# Designing a minibinder for an HxlR-like helix-turn-helix protein

A tryptophan near the start of the target's chain stands out in this binding site, a mostly helical surface that mixes hydrophobic and charged side chains. The target is an HxlR-like helix-turn-helix protein from Halobacteria, possibly a single domain of it.

Target sequence: MLEKTTDDWQRTWHHLQQGLGNKWALHVLHVLATDAYSFSGLKREIDGISETMLSRRLSDLMEKGFIEKSTLPTTPPRTLYELTAAGERVATFLEEMEQITALAETSDGAQLLFEA

Starting minibinder, 94 residues: DDDDDDDDSSERRRELYEYIKEVLKIHEKSLKEVARKHPDNPGVELIQRLLKSFAELAEVVFSDDDPSDELIDFVLELFEFTNRVVAQFLKSLQ

Folding the sequences together gives this model.
């Protein structure tokens, strides 16, 4: 009983991560939860991501409605990305899930969450 | 003219959100009772925060006039996951 239930939510969590695209999409959301960033700023904050991959993740996240692009009236104009209202809520939910998942992976936490 | 197949999708979304809210209320009530009985269990607060964060996400998404199908499907996956986490947690305390 407990084994089946534990495996079920872990499989669901893994599936959700795949639906977001990969670890890069989650990392983009985490960085944008702190502030708005330019493309080059995001590339600096997300170690190891290629320009092609970052561009794809930003497009995917914009299509889903989690981020939006704005242009600052500077000289020259600067483009910034920021979370939408839905993006802020998703980022918060994912942070809470990461805490639960981390606790569930310890023997003490699994006992507290899934064994009384 | 006004009653096409897209109305079925809008009605489905409205019914879905009402169902989600009802389930979330049941979870909230159950977690409040568990919190009284198990005040030292750190999982209670974690599960309550997860439930609140999902409720806030659902409110934002379902308040939109025209949310994408991809966003709705993603929210439904999060809902199903949230339900499994809460159900397993409550069962573990019985």
């Amino acid at each position: 009983m407990l084994e089946k239930t534990t495996d079920d939510w872990q499989r669901t969590w893994h599936h959700l991560q795949q639906g977001l695209g990969n670890k890069w999409a989650l990392h983009v959301l985490h960085v944008l939860a702190t502030d708005a960033y330019s493309f080059s700023g995001l590339k600096r904050e997300i170690d190891g991501i290629s320009e092609t991959m970052l561009s794809r993740r930003l497009s995917d996240l914009m299509e889903k409605g989690f981020i939006e692009k704005s242009t600052l009236p500077t000289t020259p104009p600067r483009t910034l990305y920021e979370l939408t209202a839905a993006g802020e809520r998703v980022a918060t939910f994912l942070e809470e899930m990461e805490q639960i998942t981390a606790l569930a992976e310890t023997s003490d936490g699994a006992q507290l969450l899934f064994e009384a | 003219d006004d009653d096409d197949d897209d109305d079925d999708s809008s009605e489905r979304r409205r019914e879905l959100y009402e169902y989600i809210k009802e389930v979330l209320k049941i979870h909230e009530k159950s977690l409040k009772e568990v919190a009284r009985k198990h005040p030292d269990n750190p999982g209670v607060e974690l599960i309550q925060r997860l439930l609140k964060s999902f409720a806030e996400l659902a409110e934002v998404v379902f308040s939109d006039d025209d949310p994408s199908d991809e966003l709705i499907d993603f929210v439904l996956e999060l809902f199903e996951f949230t339900n499994r986490v809460v159900a397993q947690f409550l069962k573990s305390l019985q």

All structures and binding effects here are computed rather than measured. Each variant makes substitutions in the template, meaning the best binder so far.

1. Problem: Gln88, on binder helix 3, rests against target Thr5, Trp9 and Phe114. Does Q88K hurt predicted binding? Solution: No, it is essentially unchanged, and the template stays. The lysine loses Thr5 but keeps both aromatic partners, probably because its long side chain packs much as glutamine does.

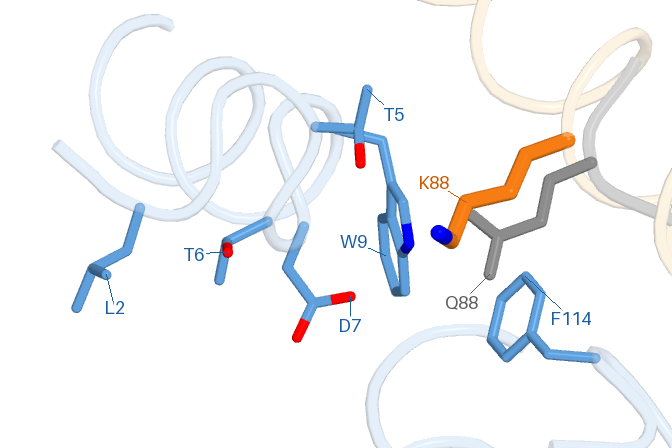
Q88K near target Thr5, Trp9 and Phe114, with the old side chain gray, the new one orange and target residues blue. Each close-up shows one of several predicted models, with close polar atoms joined by dashes; the text counts only contacts that most of the models share.

2. Problem: Leu57, on binder helix 2, touches target Arg89 and Val90. Is predicted binding worse or better with L57M? Solution: Neither, so leucine stays. Methionine keeps both contacts and reaches target Phe93, suggesting that another hydrophobic side chain of similar size serves equally well.

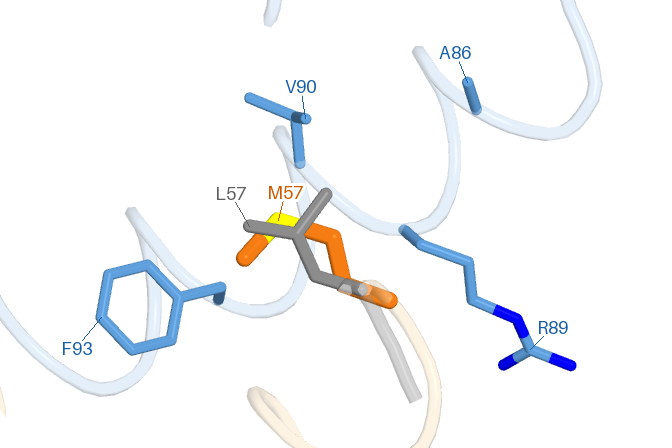
L57M beside target Arg89, Val90 and Phe93.

3. Problem: On binder helix 2, Arg49 forms a salt bridge with target Glu96 and a hydrogen bond with Gln99, while Leu50 meets target Phe93, Glu96, Met97 and Ile100. On helix 3, Phe81 lies against target Trp9, Trp13 and their neighbors, and Lys91 has no steady partner. What would you expect from R49D, L50Y, F81W and K91R? Solution: Much weaker predicted binding, and the variant is dropped. The binder cannot be placed reliably, so its new contacts are unknown. Repulsion from Glu96 and crowding by larger rings are both plausible.

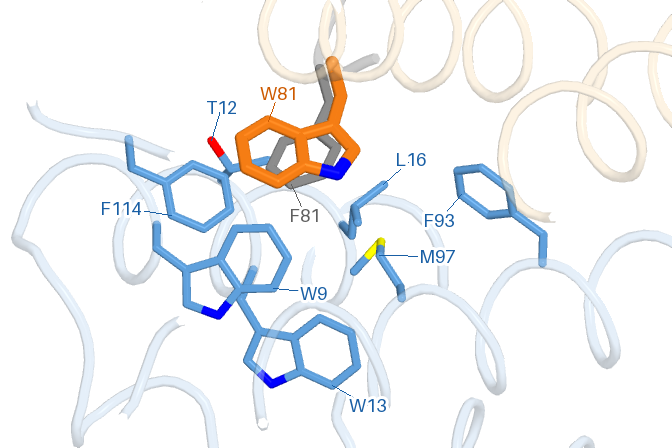
F81W among target Trp9, Trp13, Phe93 and Met97.

4. Problem: Binder Arg49 and Leu50 both touch target Glu96, binder Glu56 pairs with target Arg89, and binder Glu77 leans on target Leu16. Do R49G, L50I, E56Q and E77I hurt predicted binding? Solution: Yes, badly, and the template stays. Both salt bridges vanish, and Ile50 misses target Phe93, although Ile77 still meets Leu16. The lost charge pairs are a likely cause, but no substitution is tested alone.

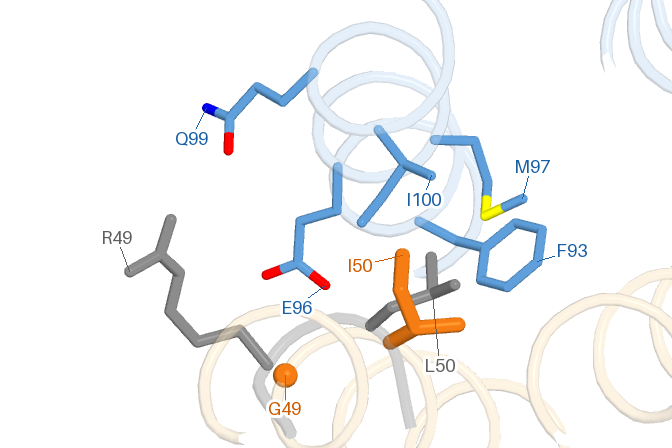
L50I and R49G near target Phe93, Glu96 and Gln99.

5. Problem: On binder helix 3, Glu70 sits near target Glu63, and Phe74 contacts target Leu20, Phe66 and Val90. Binder Thr82 grazes target Phe93, while Lys91 has no lasting contact. Is predicted binding worse or better with E70D, F74L, T82N and K91E? Solution: Far worse, so none is kept. Leu74 retains only Phe66, Asp70 skims target Lys64, and Asn82 presses a polar group against Phe93. Poorer hydrophobic packing may account for much of the decline.

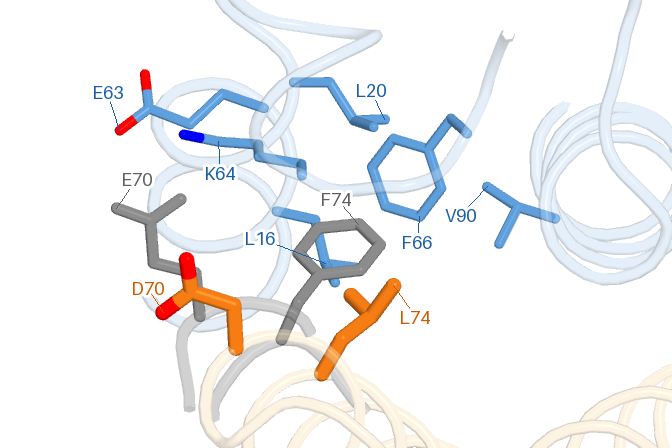
F74L and E70D with target Leu20, Glu63, Phe66 and Val90.

6. Problem: Binder Leu57 lies against target Arg89 and Val90. What would you expect L57H to do, if anything? Solution: It sharply weakens predicted binding and is discarded. Histidine touches the same residues, so the likelier trouble is a polar ring where leucine and methionine both fit. Farther away, binder Ser92 also loses its hydrogen bond to the backbone of target Leu113.

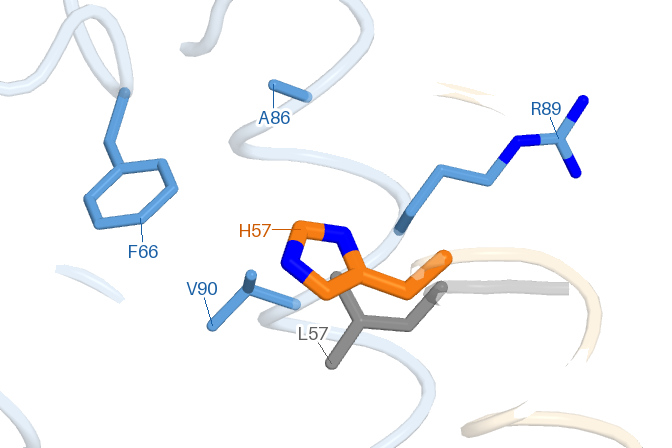
L57H beside target Ala86, Arg89 and Val90.

7. Problem: Binder Leu46 brushes target Gln99, Ile100 and Leu103. Binder Leu50 and, faintly, Thr82 touch target Phe93, while Ser92 bonds to the target's Leu113 backbone. Do L46D, L50Y, T82S and S92D hurt predicted binding? Solution: Yes, severely, and the template stays. No dependable arrangement of the complex emerges. Variant 3 shares both this result and L50Y, which casts suspicion on the tyrosine without isolating it.

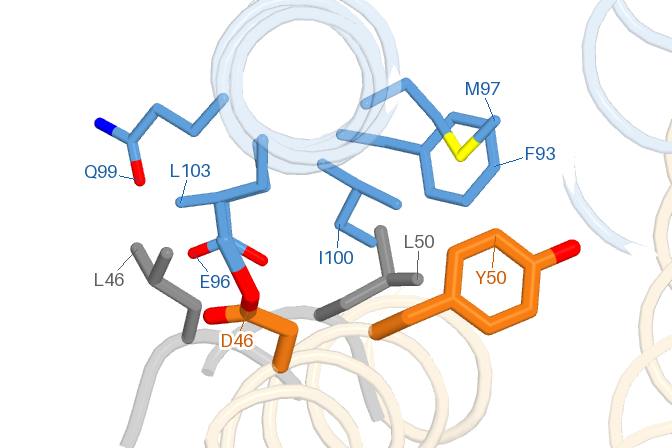
L50Y and L46D near target Phe93, Met97, Ile100 and Leu103.

8. Problem: Binder Leu46 grazes target Ile100, Glu56 pairs with target Arg89, Glu70 neighbors target Glu63, and Leu78 touches target Leu16 and Phe93. Is predicted binding worse or better with L46E, E56K, E70Q and L78V? Solution: Worse, so the set is dropped. Val78 keeps its partners and Gln70 gains a hydrogen bond to Glu63. However, Glu46 now approaches target Glu96 and Lys56 faces Arg89, so repulsion between like charges probably outweighs any gain.

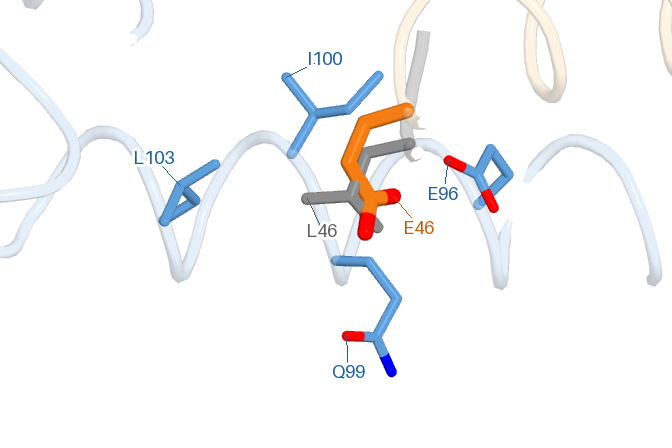
L46E near target Glu96, Gln99 and Ile100.

9. Problem: Phe81, on binder helix 3, contacts target Trp9, Thr12, Trp13, Leu16, Phe93 and Met97. What would you expect F81V to do? Solution: It strengthens predicted binding, and this variant becomes the template. Valine keeps only Thr12, Trp13 and Met97, but binder Glu80 now reaches Thr12, and binder Arg84 and Val85 meet Trp9. The smaller side chain may let the surrounding helix settle more snugly onto the target.

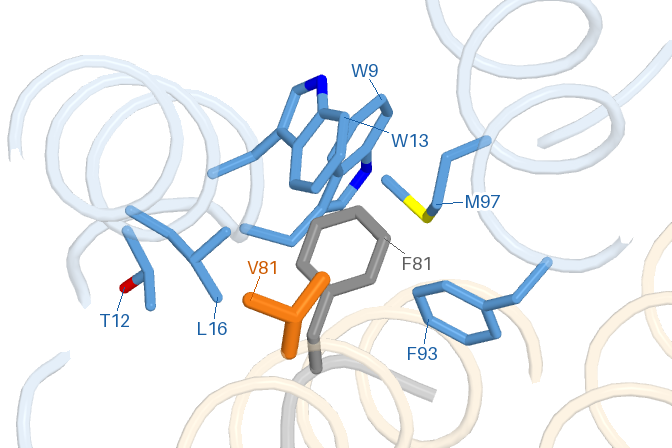
F81V among target Trp9, Thr12, Trp13 and Met97.

10. Problem: Binder Glu70 lies close to another negative charge, target Glu63. Does E70A hurt predicted binding? Solution: No, it is about the same, and glutamate stays. Alanine makes no stable contact. Removing the charge brings no clear benefit, which suggests that this repulsion costs little.

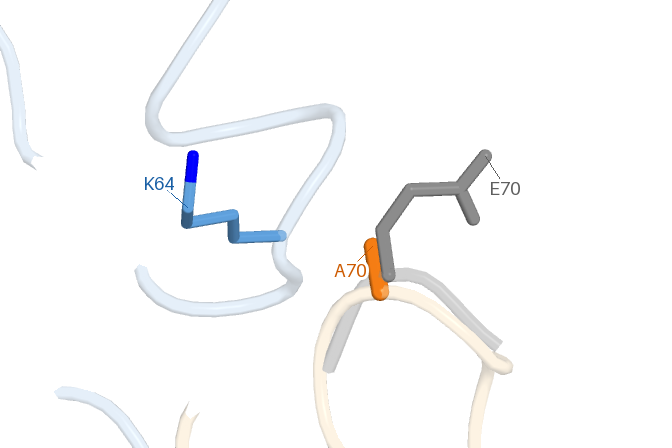
E70A near target Lys64.

11. Problem: Binder Tyr19, on helix 1, has no steady target partner. On helix 3, Leu78 touches target Leu16 and Phe93, Arg84 meets target Trp9 and Thr12, and Phe89 meets target Leu113 and Phe114. Is predicted binding worse or better with Y19F, L78W, R84L and F89G? Solution: Much worse, and the template stays. Trp78 adds target Leu20 and Leu94, but Leu84 and Gly89 nearly lose touch with the target. Those losses, or the tryptophan's bulk, could explain the result.

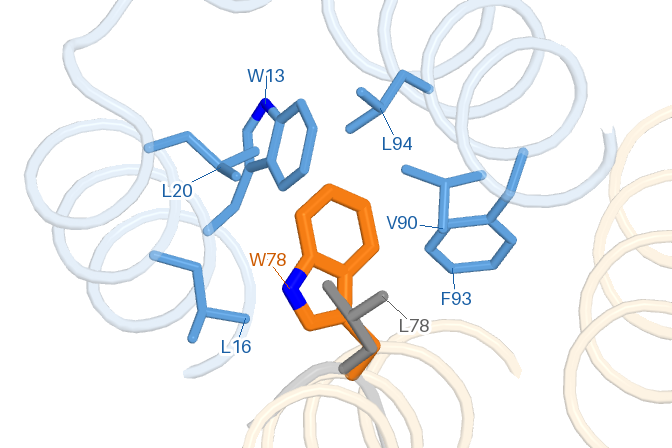
L78W among target Leu16, Leu20, Phe93 and Leu94.

12. Problem: Binder Tyr19 is outside the interface, Gly43 skims target Leu113, Leu78 meets target Leu16 and Phe93, and Val81 meets target Thr12, Trp13 and Met97. What would you expect from Y19R, G43Y, L78R and V81Y? Solution: A large drop in predicted binding, so none carries forward. Tyr43 gains target Leu103, Leu112 and Leu113, but Arg78 keeps only Phe93, and Tyr81 trades its partners for Leu16. Charge and bulk probably disrupt this hydrophobic patch.

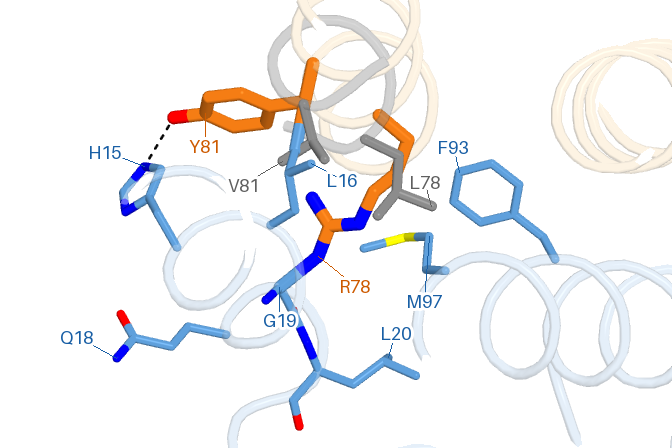
V81Y and L78R near target Leu16, Phe93 and Met97.

13. Problem: Val85, on binder helix 3, rests on target Trp9 and Met97. Does V85L hurt predicted binding? Solution: No, it barely changes, and the template stays. Leucine extends to target Ile100, and binder Asn41 bonds to the backbone of target Leu112. These additions apparently count for little here.

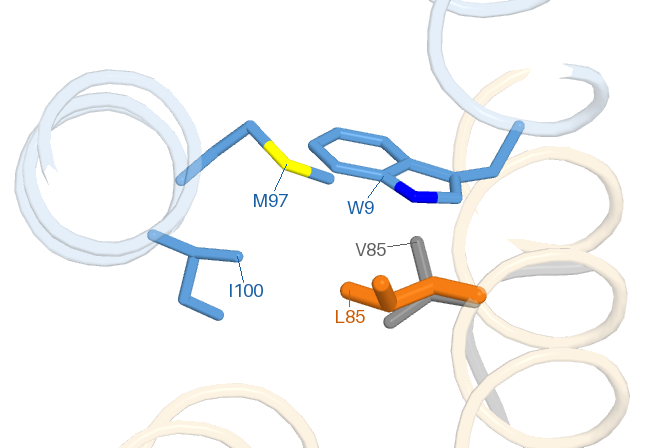
V85L beside target Trp9, Met97 and Ile100.

14. Problem: Binder Gly43 grazes target Leu113, Leu78 touches target Leu16 and Phe93, Val85 meets target Trp9 and Met97, and Gln88 also meets Trp9. Is predicted binding worse or better with G43A, L78A, V85L and Q88K? Solution: Better, and all four enter the template. Ala43 nestles against target Leu112 and Leu113, Ala78 keeps Phe93, Leu85 reaches target Ile100, and Lys88 forms a salt bridge with target Asp7. V85L and Q88K are each neutral alone, the latter on the starting design, so the gain may come from the alanines or from the combination.

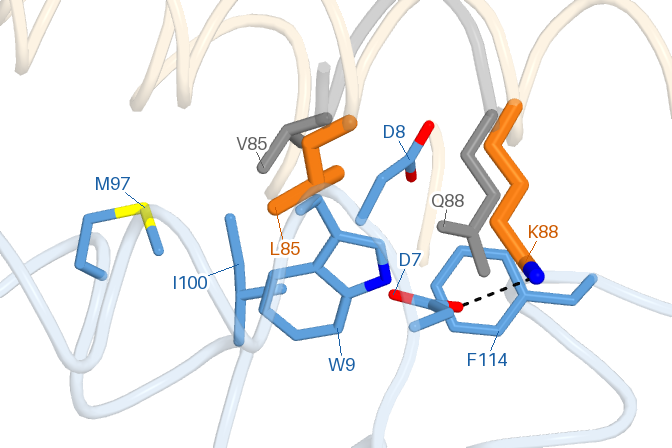
V85L and Q88K with target Asp7, Trp9, Ile100 and Phe114.

15. Problem: Asn41, in a binder loop, hydrogen-bonds to the backbone of target Leu112. What would you expect N41L to do, if anything? Solution: Probably nothing, as predicted binding holds level, and asparagine stays. Leucine gives up the bond and touches target Ala116, while nearby packing on target Leu112 and Leu113 thins. Gains elsewhere, including a hydrogen bond from binder Arg84 to target Thr12, may compensate.

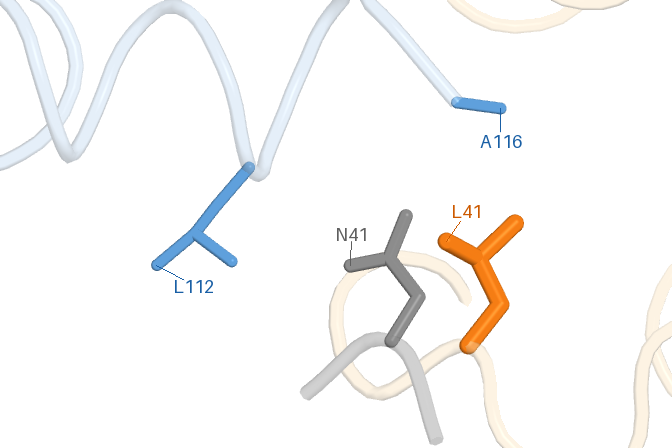
N41L near target Leu112 and Ala116.

16. Problem: Leu71, early in binder helix 3, contacts target Phe66 and Ala86. Does L71S hurt predicted binding? Solution: No, it is essentially unchanged, and the template stays. Serine loses both partners and only brushes target Lys64, suggesting that this position contributes little.

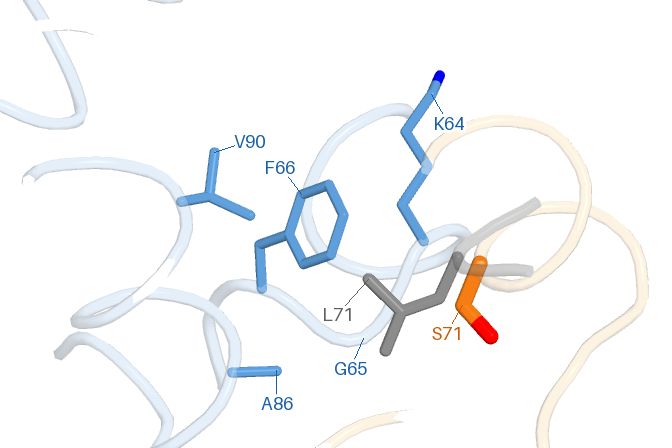
L71S near target Lys64, Phe66 and Ala86.

The best design is variant 14, which carries G43A, L78A, F81V, V85L and Q88K. Its predicted binding is far better than the starting design's, and its interface is modelled with confidence.

Final sequence: DDDDDDDDSSERRRELYEYIKEVLKIHEKSLKEVARKHPDNPAVELIQRLLKSFAELAEVVFSDDDPSDELIDFVLEAFEVTNRLVAKFLKSLQ

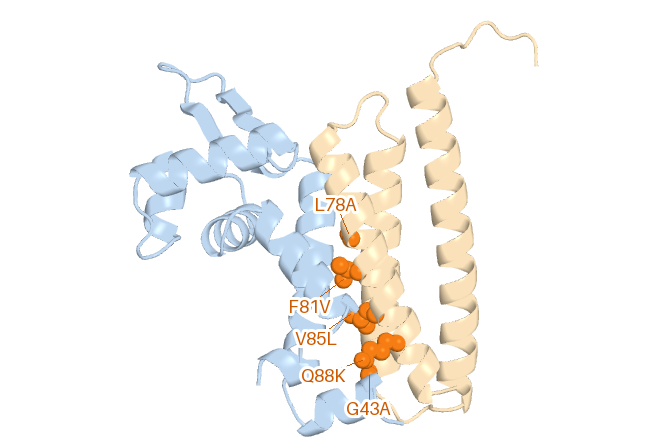
The final complex, with the target pale blue, the binder pale orange and side chains that differ from the start as orange spheres.

For this target, the predictions favor two binder helices with a closely fitted hydrophobic face. Binder Leu50, Phe54, Leu57 and Phe74 cover the region around target Val90, Phe93 and Met97, and position 57 accepts leucine or methionine but not histidine. Valine is favored over phenylalanine at binder position 81, with Arg84 and Leu85 covering target Trp9. Alanines at 43 and 78 are supported only as part of a combination.

Around that core, the favored design pairs binder Arg49 with target Glu96, Glu56 with target Arg89, Arg84 with target Asp8, and Lys88 with target Asp7. Binder positions 41, 70 and 71 appear tolerant. On the less certain evidence of grouped substitutions, the predictions argue against removing or reversing the charges at 49 and 56, shrinking Phe74 or Phe89, adding large rings at 50, 78 or 81, and placing a charge at 78.